# Substitutions in a nanobody against an addiction module antidote protein

The target is an addiction module antidote protein from Gammaproteobacteria.

Target sequence: MTKVNAKRVNEITGDYEAWLISHLKNKKAALAHLQVALDEYQQDGDREAFMLSLRHVAIAQGGIAHLANETHLNRENLYRLLSGKGNPTLETLTTILRGMGMRIKLAVA

Starting nanobody, numbered sequentially along the chain: DVQLVESGGGLVQAGGSLRLSCAASGFTFSNSFLYWGRQAPGKGREWVSFISGVFDDDAYASSVKGRFTISRDNAKNTLYLQMNNLKPEDTALYYCAKGKVHGYYSGITSWGQGTQVTVSS

The two are predicted to dock like this:
Amino acid sequence: MTKVNAKRVNEITGDYEAWLISHLKNKKAALAHLQVALDEYQQDGDREAFMLSLRHVAIAQGGIAHLANETHLNRENLYRLLSGKGNPTLETLTTILRGMGMRIKLAVA
Amino acid sequence: DVQLVESGGGLVQAGGSLRLSCAASGFTFSNSFLYWGRQAPGKGREWVSFISGVFDDDAYASSVKGRFTISRDNAKNTLYLQMNNLKPEDTALYYCAKGKVHGYYSGITSWGQGTQVTVSS
Repeated sequence: MTKVNAKRVNEITGDYEAWLISHLKNKKAALAHLQVALDEYQQDGDREAFMLSLRHVAIAQGGIAHLANETHLNRENLYRLLSGKGNPTLETLTTILRGMGMRIKLAVA
Repeated sequence: DVQLVESGGGLVQAGGSLRLSCAASGFTFSNSFLYWGRQAPGKGREWVSFISGVFDDDAYASSVKGRFTISRDNAKNTLYLQMNNLKPEDTALYYCAKGKVHGYYSGITSWGQGTQVTVSS
């Protein structure tokens, strides 16, 4: 019996993205989502996964074009950054978060 | 070492019920994105239902909505799928998986081996 490979999930979970974005329109839900995504990043260093979660929140909280206008960031660069392959500076990350009404807080691990 | 072990499959007549279980270990179960998928003979894989600890909510593919119920027991680290009013088109290998909250395939680290469900007419 061939074991099921985790690499196939994206082909299956397309409906999840729409469901997720609808839930992320709620600001408290968006914050909780990003907190979990950041915790996941802290565990394994997977920047792409975190940036994809940030993309979903940006879409749900008014759209990427809206966020670019709010933050005065270049629209094309913001789309590229939020494609999952971006590596924002600390300044850019905090600017994006502030544009969505959020800020970074630290907790004891 | 994420481990997922499905059980509870079998042969059942149309209209019948089965309850699948997925025993999980090696990760923080209560905060995880967890789901059931299936693969029917000659078809691609399809998501069935998912549950999110972040939102305390769940969702279902349209083909199973109203007939299947996903649930979990955090004390036992076990995910369940209650399948009622089964139809021949529900015949498939059913598997559970754990993913990152973004829900993309790239975030899934393992699937179980699956448990076969066969629904006869």

All structures here are computed rather than measured, so read every effect on binding as a prediction.

## 1. Asp57Ser, Asp58Tyr and Thr109Trp

Adding Asp57Ser, Asp58Tyr and Thr109Trp to the binder is expected to weaken binding. In CDR2, Asp57 rests on target Trp19 and hydrogen-bonds to target His23, which a shorter serine may not reach. Binder Asp58 and Thr109 only graze the target, and both become bulky aromatics. The variant cannot be placed reliably, so the cause is uncertain.

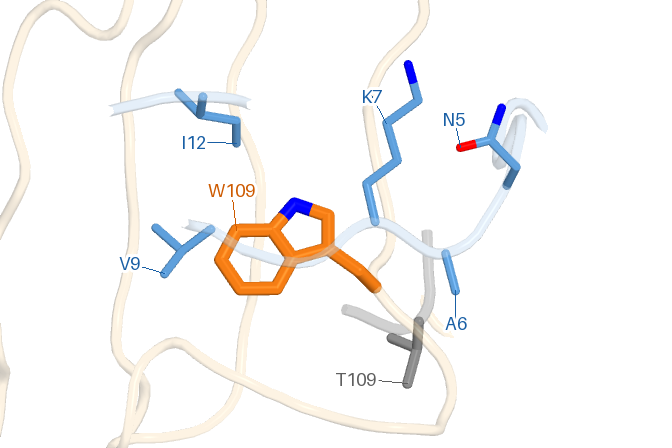
Thr109Trp, with the old side chain gray, the new one orange, and target residues including Ala6 and Val9 blue. The close-ups each come from a single predicted structure, whose polar contacts are dashed; only those that persist from model to model count as bonds in the text.

## 2. Phe55Ile

Modelling Phe55Ile suggests poorer binding than the starting design. This CDR2 ring lies against the target's helical residues Trp19, Leu20, His23, Leu24 and Ala29. Isoleucine's contacts are uncertain, but a smaller, branched side chain probably cannot cover so broad a patch.

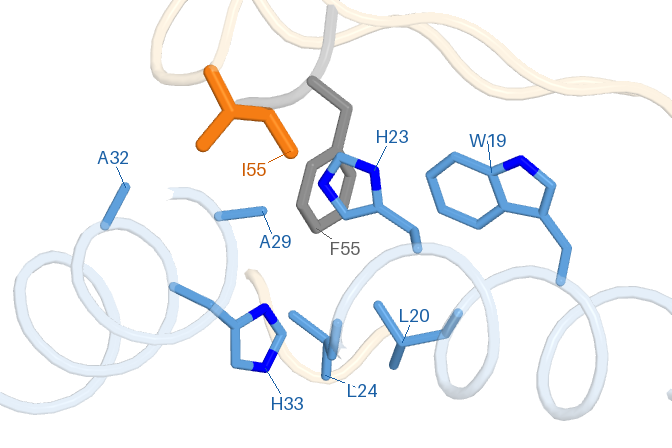
Phe55Ile among target Trp19, Leu20, His23, Leu24 and Ala29.

## 3. Tyr104Ile and Tyr105Asn

Once Tyr104Ile and Tyr105Asn are in the sequence, predicted affinity is lower. In CDR3, Tyr104 touches target Leu52 and Tyr105 touches target Val9. Removing both rings may cost nonpolar contact, although no dependable pose confirms this.

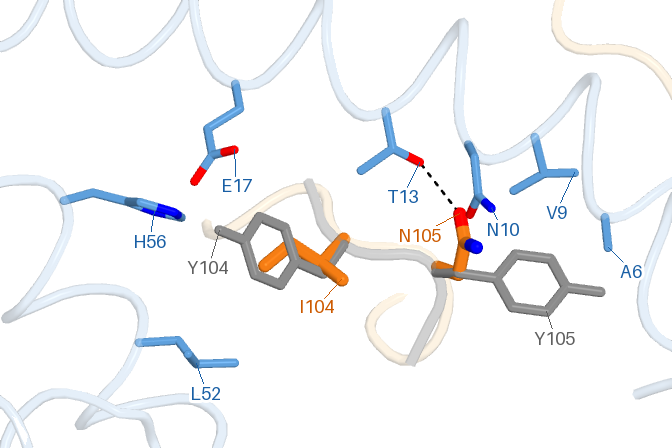
Tyr104Ile and Tyr105Asn with target Val9, Thr13 and Leu52.

## 4. Gly103Leu

Adding Gly103Leu should make predicted binding weaker. The backbone of this CDR3 glycine hydrogen-bonds to target Thr13. Leucine may be too large for such a close approach, but its placement is unresolved.

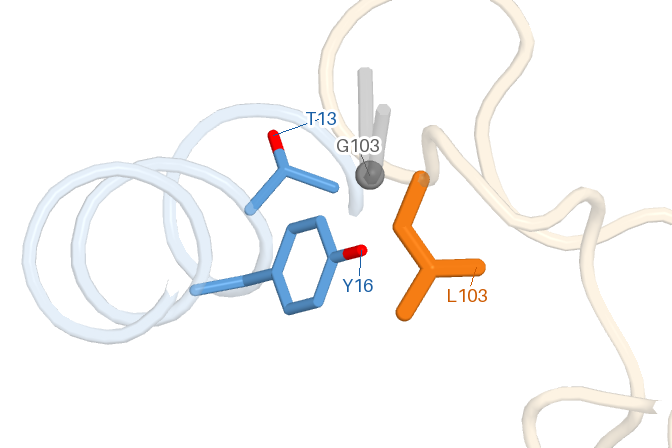
Gly103Leu beside target Thr13 and Tyr16.

## 5. Phe55Tyr and Tyr104Val

Evaluating Phe55Tyr with Tyr104Val suggests poorer modelled binding. The first brings a hydroxyl to the largely nonpolar patch around target Leu20 and Leu24, and the second shortens the side chain that reaches target Leu52. Either could hurt, and the new contacts are uncertain.

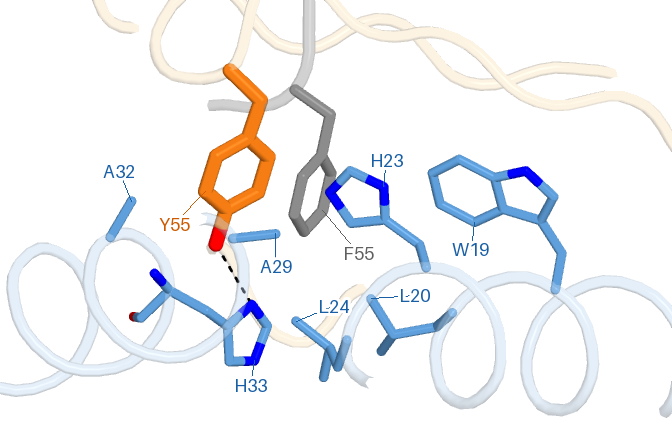
Phe55Tyr with target Trp19, Leu20, His23 and Leu24.

## 6. Tyr105Trp

With Tyr105Trp in the sequence, affinity is predicted to fall. The larger indole may fit poorly where tyrosine meets target Val9, though the model settles on no clear arrangement.

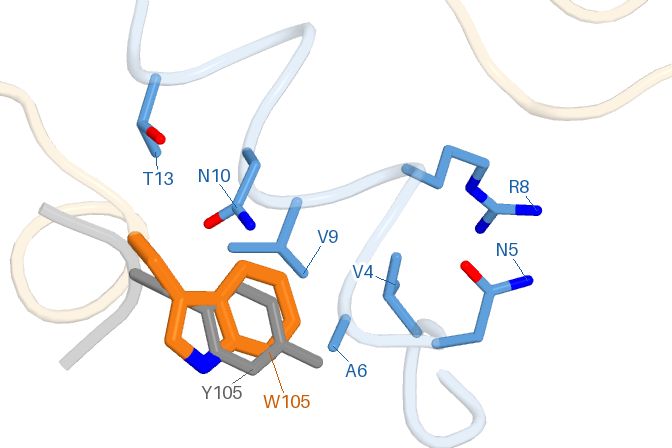
Tyr105Trp near target Ala6, Val9 and Thr13.

## 7. Tyr105Phe

Introducing Tyr105Phe is expected to weaken binding. Only the hydroxyl is removed, and tyrosine's contact with target Val9 does not explain why that matters. The variant has no trustworthy pose to consult.

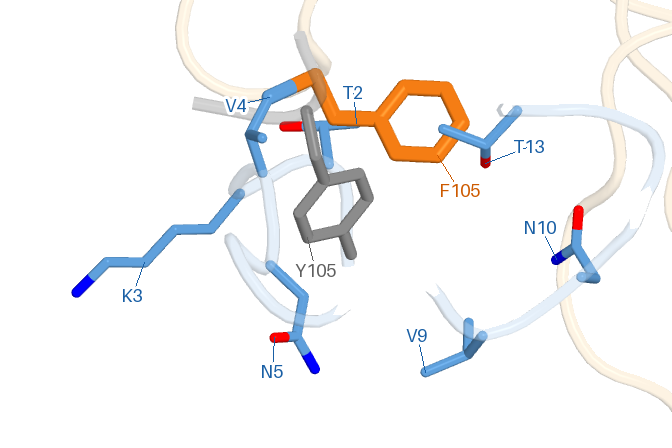
Tyr105Phe near target Val4, Val9 and Thr13.

## 8. Phe33Tyr and Ser52Ile

Modelling Phe33Tyr with Ser52Ile points to poorer binding. Phe33 in CDR1 leans on target Tyr16, while Ser52 in CDR2 just brushes target Trp19. Added polarity or bulk might disturb the fit against these rings, but the new geometry is uncertain. The starting sequence remains the best design so far.

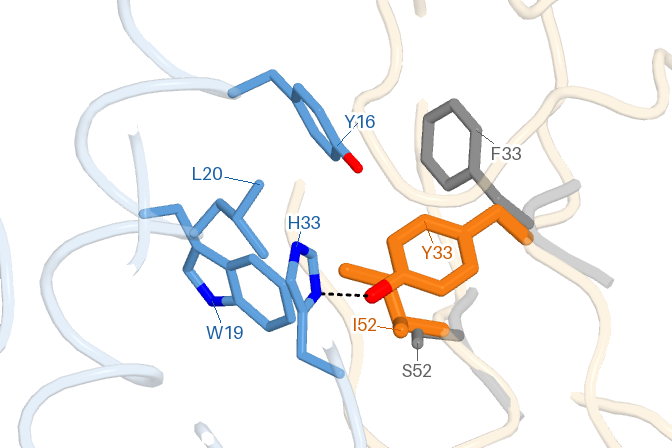
Phe33Tyr and Ser52Ile with target Tyr16, Trp19, Leu20 and His33.

## 9. Tyr105Pro

Once Tyr105Pro is in the sequence, predicted affinity is far higher. Where tyrosine meets target Val9, proline meets target Glu11 and Thr13, and the pose shifts. In the binder's framework, Arg45 gains backbone-to-backbone hydrogen bonds with target Asn10 and Ile12, and Glu46 settles against that same isoleucine.

Proline restricts the backbone, so it may shape CDR3 in a way that permits this pairing. This variant becomes the best design so far.

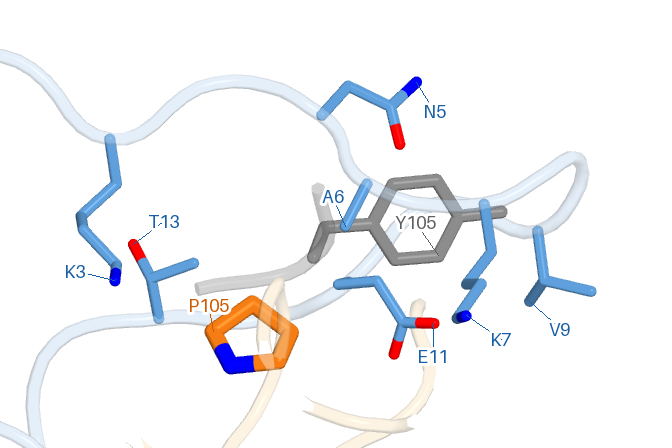
Tyr105Pro with target Val9, Glu11 and Thr13.

## 10. Phe33Leu, Tyr104Gly and Pro105Tyr

Adding Phe33Leu, Tyr104Gly and Pro105Tyr should make predicted binding tighter still. The pose shifts again, and binder position 33 moves from target Val36 to target Tyr16. Binder Tyr104 gives up a hydrogen bond to target Glu11 and contact with Tyr16, leaving a glycine that skims target Thr13. The restored Tyr105 returns to target Val9.

Elsewhere, binder Arg45 loses its bond to target Asn10, but binder Glu46 gains a salt bridge to target Arg8. Binder Asn31 and Trp47 also pick up target Val36 and Ile12, respectively. Glycine's flexibility may help the loop accommodate tyrosine, though no substitution is tested alone. All three carry forward.

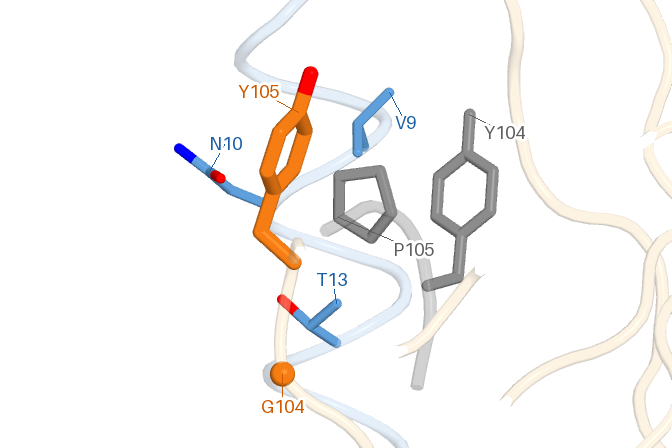
Pro105Tyr and Tyr104Gly near target Val9, Asn10 and Thr13, with the old binder laid onto the new pose.

## 11. Phe55Ile and Asp58Gly

Modelling Phe55Ile with Asp58Gly suggests far poorer binding than the best design so far. Isoleucine keeps target Trp19 and His23 but loses Leu20, Leu24, Ala29 and His33. The salt bridge to target Arg8 is among other losses, while binder position 58 stays marginal. Together with variant 2, this suggests that the patch needs the breadth of a phenyl ring.

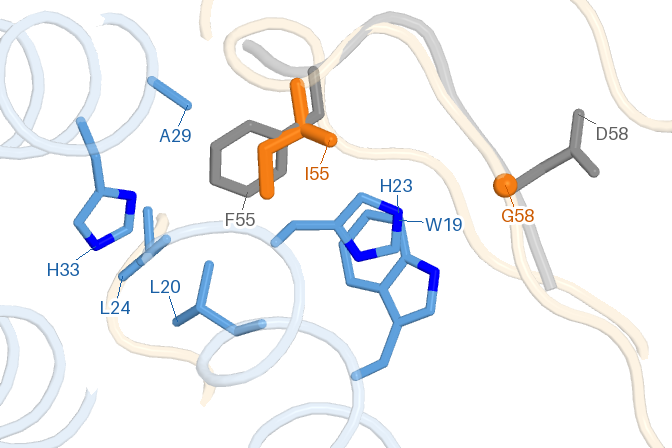
Phe55Ile and Asp58Gly with target Trp19, His23, Leu24 and Ala29.

## 12. Phe55Glu and His102Ser

With Phe55Glu and His102Ser in place, computed affinity is far lower. Glu55 leaves the phenylalanine's patch and only grazes target Lys28 and Ala32, plausibly because burying a charge is costly. In CDR3, Ser102 keeps target Ala49, trades Leu52 for Ala37 and hydrogen-bonds to target Glu40. The pose shifts and the bridge to target Arg8 breaks. New hydrogen bonds apparently do not offset these losses.

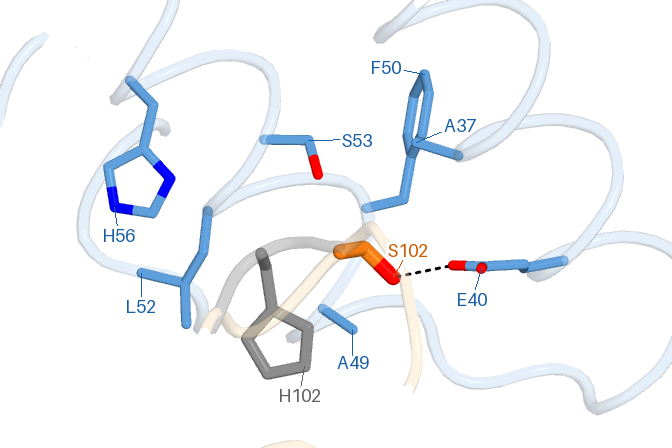
His102Ser with target Ala37, Glu40, Ala49 and Leu52.

## 13. Phe55Asp, His102Gln and Gly104His

Adding Phe55Asp, His102Gln and Gly104His is expected to make binding much weaker. A charge again replaces the CDR2 ring, glutamine replaces the histidine lying on target Ala49 and Leu52, and position 104 regains bulk near target Thr13. Any of these may contribute, and no reliable complex emerges.

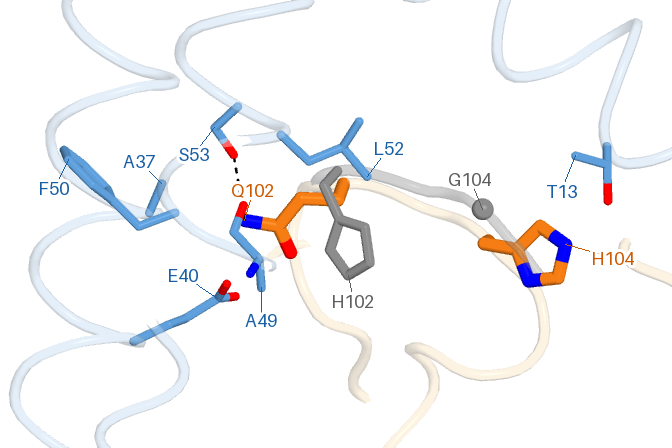
His102Gln and Gly104His with target Thr13, Glu40, Ala49 and Leu52.

## 14. Gly99Ala and Gly103Ala

Modelling Gly99Ala with Gly103Ala suggests better binding. Position 99 goes from no steady contact to brushing target Glu40, position 103 still only skims target Tyr16, and binder Trp47 loses contact with target Asp15. These contacts do not explain the gain. Alanine allows fewer backbone shapes than glycine, so the pair may steady CDR3 without the bulk of the leucine in variant 4. Both join the best design so far.

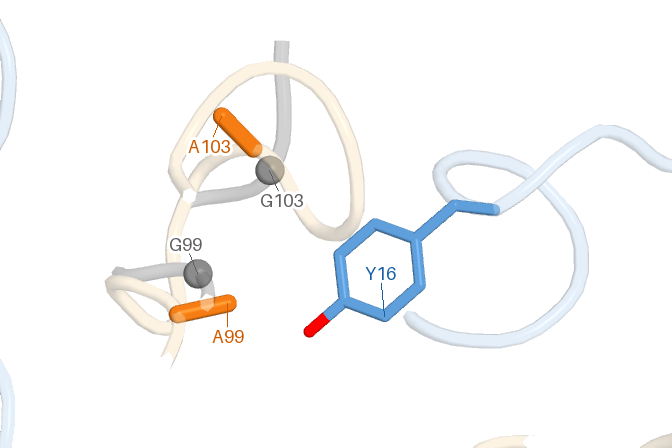
Gly99Ala and Gly103Ala with target Tyr16.

## 15. Leu33Tyr, Phe55Tyr and Val101Ile

Once Leu33Tyr, Phe55Tyr and Val101Ile are present, predicted affinity drops sharply. Val101 in CDR3 nestles against target His33, Val36 and Ala37, while its backbone hydrogen-bonds to target Tyr16 and Glu40. All three substitutions enlarge side chains already touching the target, so crowding is plausible, although the pose is too uncertain to show it.

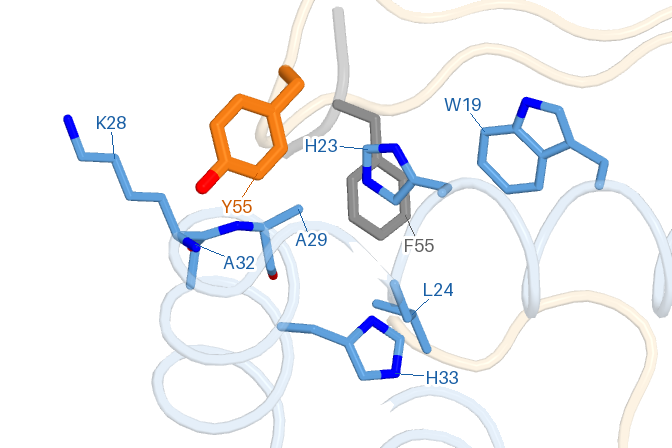
Phe55Tyr with target Trp19, His23, Leu24 and Ala29.

## 16. Leu33Glu and Lys100Glu

Adding Leu33Glu and Lys100Glu should make modelled binding far weaker. Lys100 in CDR3 lies along target Glu40 and forms salt bridges with target Asp44 and Asp46. Glutamate there holds no steady contact, probably because this acidic cluster repels it. The binder adopts a different pose, with its Glu33 touching target Val36 and hydrogen-bonding to target His33 instead of resting on Tyr16. Both substitutions may share in the loss.

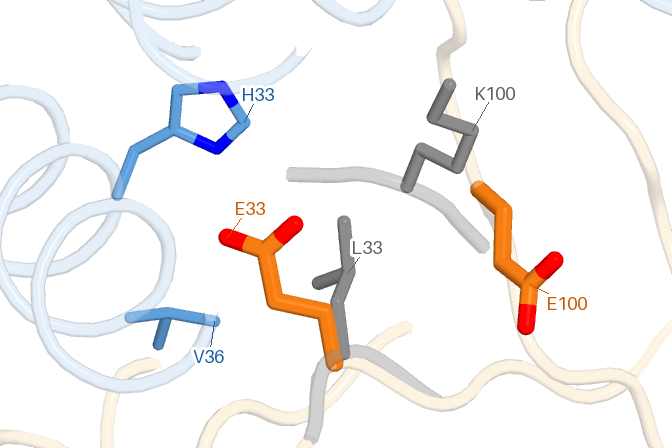
Lys100Glu and Leu33Glu with target His33 and Val36, the old binder laid onto the new pose.

## 17. Asn31Trp, Phe50Met and His102Val

Evaluating Asn31Trp, Phe50Met and His102Val suggests poorer computed binding. In CDR1, Trp31 keeps target Val36 and adds Ala32. In CDR2, Met50 retains target Tyr16 and Trp19. In CDR3, Val102 keeps target Ala49 and adds Leu52. The contacts do not account for the decline, though flexible methionine may suit the target's rings less well than phenylalanine does.

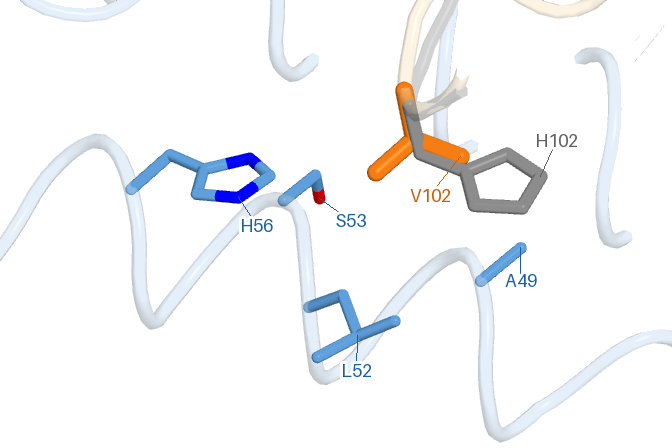
His102Val with target Ala49, Leu52, Ser53 and His56.

## 18. Phe50Met and Val101Thr

With Phe50Met and Val101Thr in the sequence, expected affinity is far lower. Met50 again keeps its partners. Thr101 retains the backbone bond to target Tyr16 but loses the one to Glu40, along with packing against target His33, Val36 and Ala37. Threonine swaps a valine methyl for a hydroxyl, which likely suits this mostly nonpolar spot poorly, though Phe50Met may also contribute.

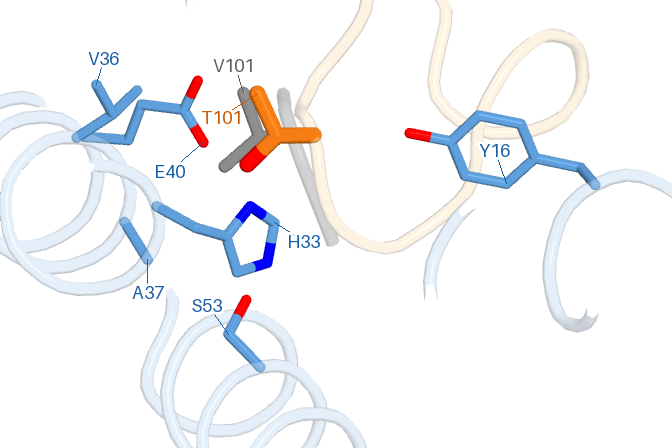
Val101Thr with target Tyr16, His33, Val36, Ala37 and Glu40.

## 19. Ala99Pro, Val101Ile and Gly104Ser

Adding Ala99Pro, Val101Ile and Gly104Ser is predicted to weaken binding greatly. Binder Ala99 and Gly104 hardly meet the target, but they flank the residues that engage its Glu40, Asp44 and Asp46. Proline and serine could distort that stretch, and isoleucine could overfill valine's site. Without a dependable pose, these remain possibilities.

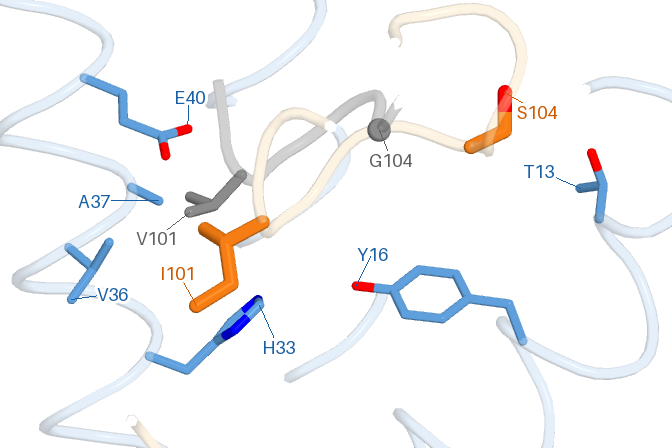
Val101Ile and Gly104Ser with target Thr13, Tyr16, Val36 and Glu40.

## The best design overall

Variant 14 ranks highest and is predicted to bind far better than the start, with a confidently modelled interface. It carries Phe33Leu, Gly99Ala, Gly103Ala and Tyr104Gly, and position 105 is tyrosine again.

Final sequence: DVQLVESGGGLVQAGGSLRLSCAASGFTFSNSLLYWGRQAPGKGREWVSFISGVFDDDAYASSVKGRFTISRDNAKNTLYLQMNNLKPEDTALYYCAKAKVHAGYSGITSWGQGTQVTVSS

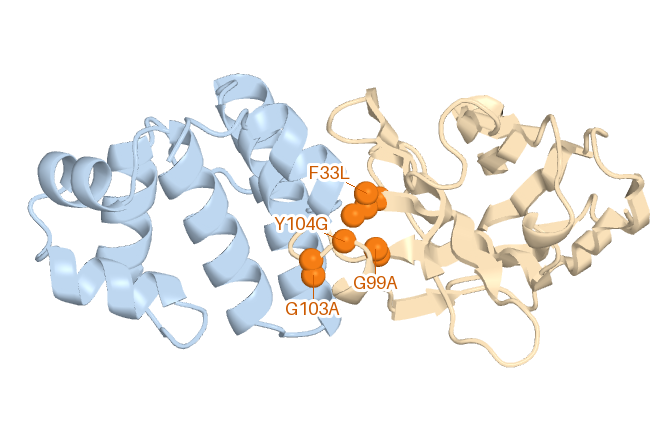
The final complex, with the target pale blue, the binder pale orange and the side chains that differ from the start as orange spheres.

## What this target wants from a binder

The predictions favor nonpolar coverage of the target's helices. Binder Phe55 spans the patch formed by target Trp19, Leu20, His23, Leu24, Ala29 and His33. Binder Leu33 and Phe50 meet target Tyr16, binder Val54 covers target Ala32, His33 and Val36, and binder Asp57 adds a hydrogen bond to target His23.

In CDR3, they favor a positive Lys100 facing target Asp44 and Asp46, a compact, nonpolar Val101 with its backbone bonded to target Tyr16 and Glu40, and His102 against target Ala49. Small residues at 99, 103 and 104 accompany the best result, though they arrive in combinations.

The predictions argue against isoleucine at binder position 55 and, in the starting loop, leucine at 103 or a different aromatic at 105. On evidence from combined substitutions, they also disfavor an acid or tyrosine at 33 or 55, methionine at 50, charge reversal at 100, and a larger or more polar residue at 101.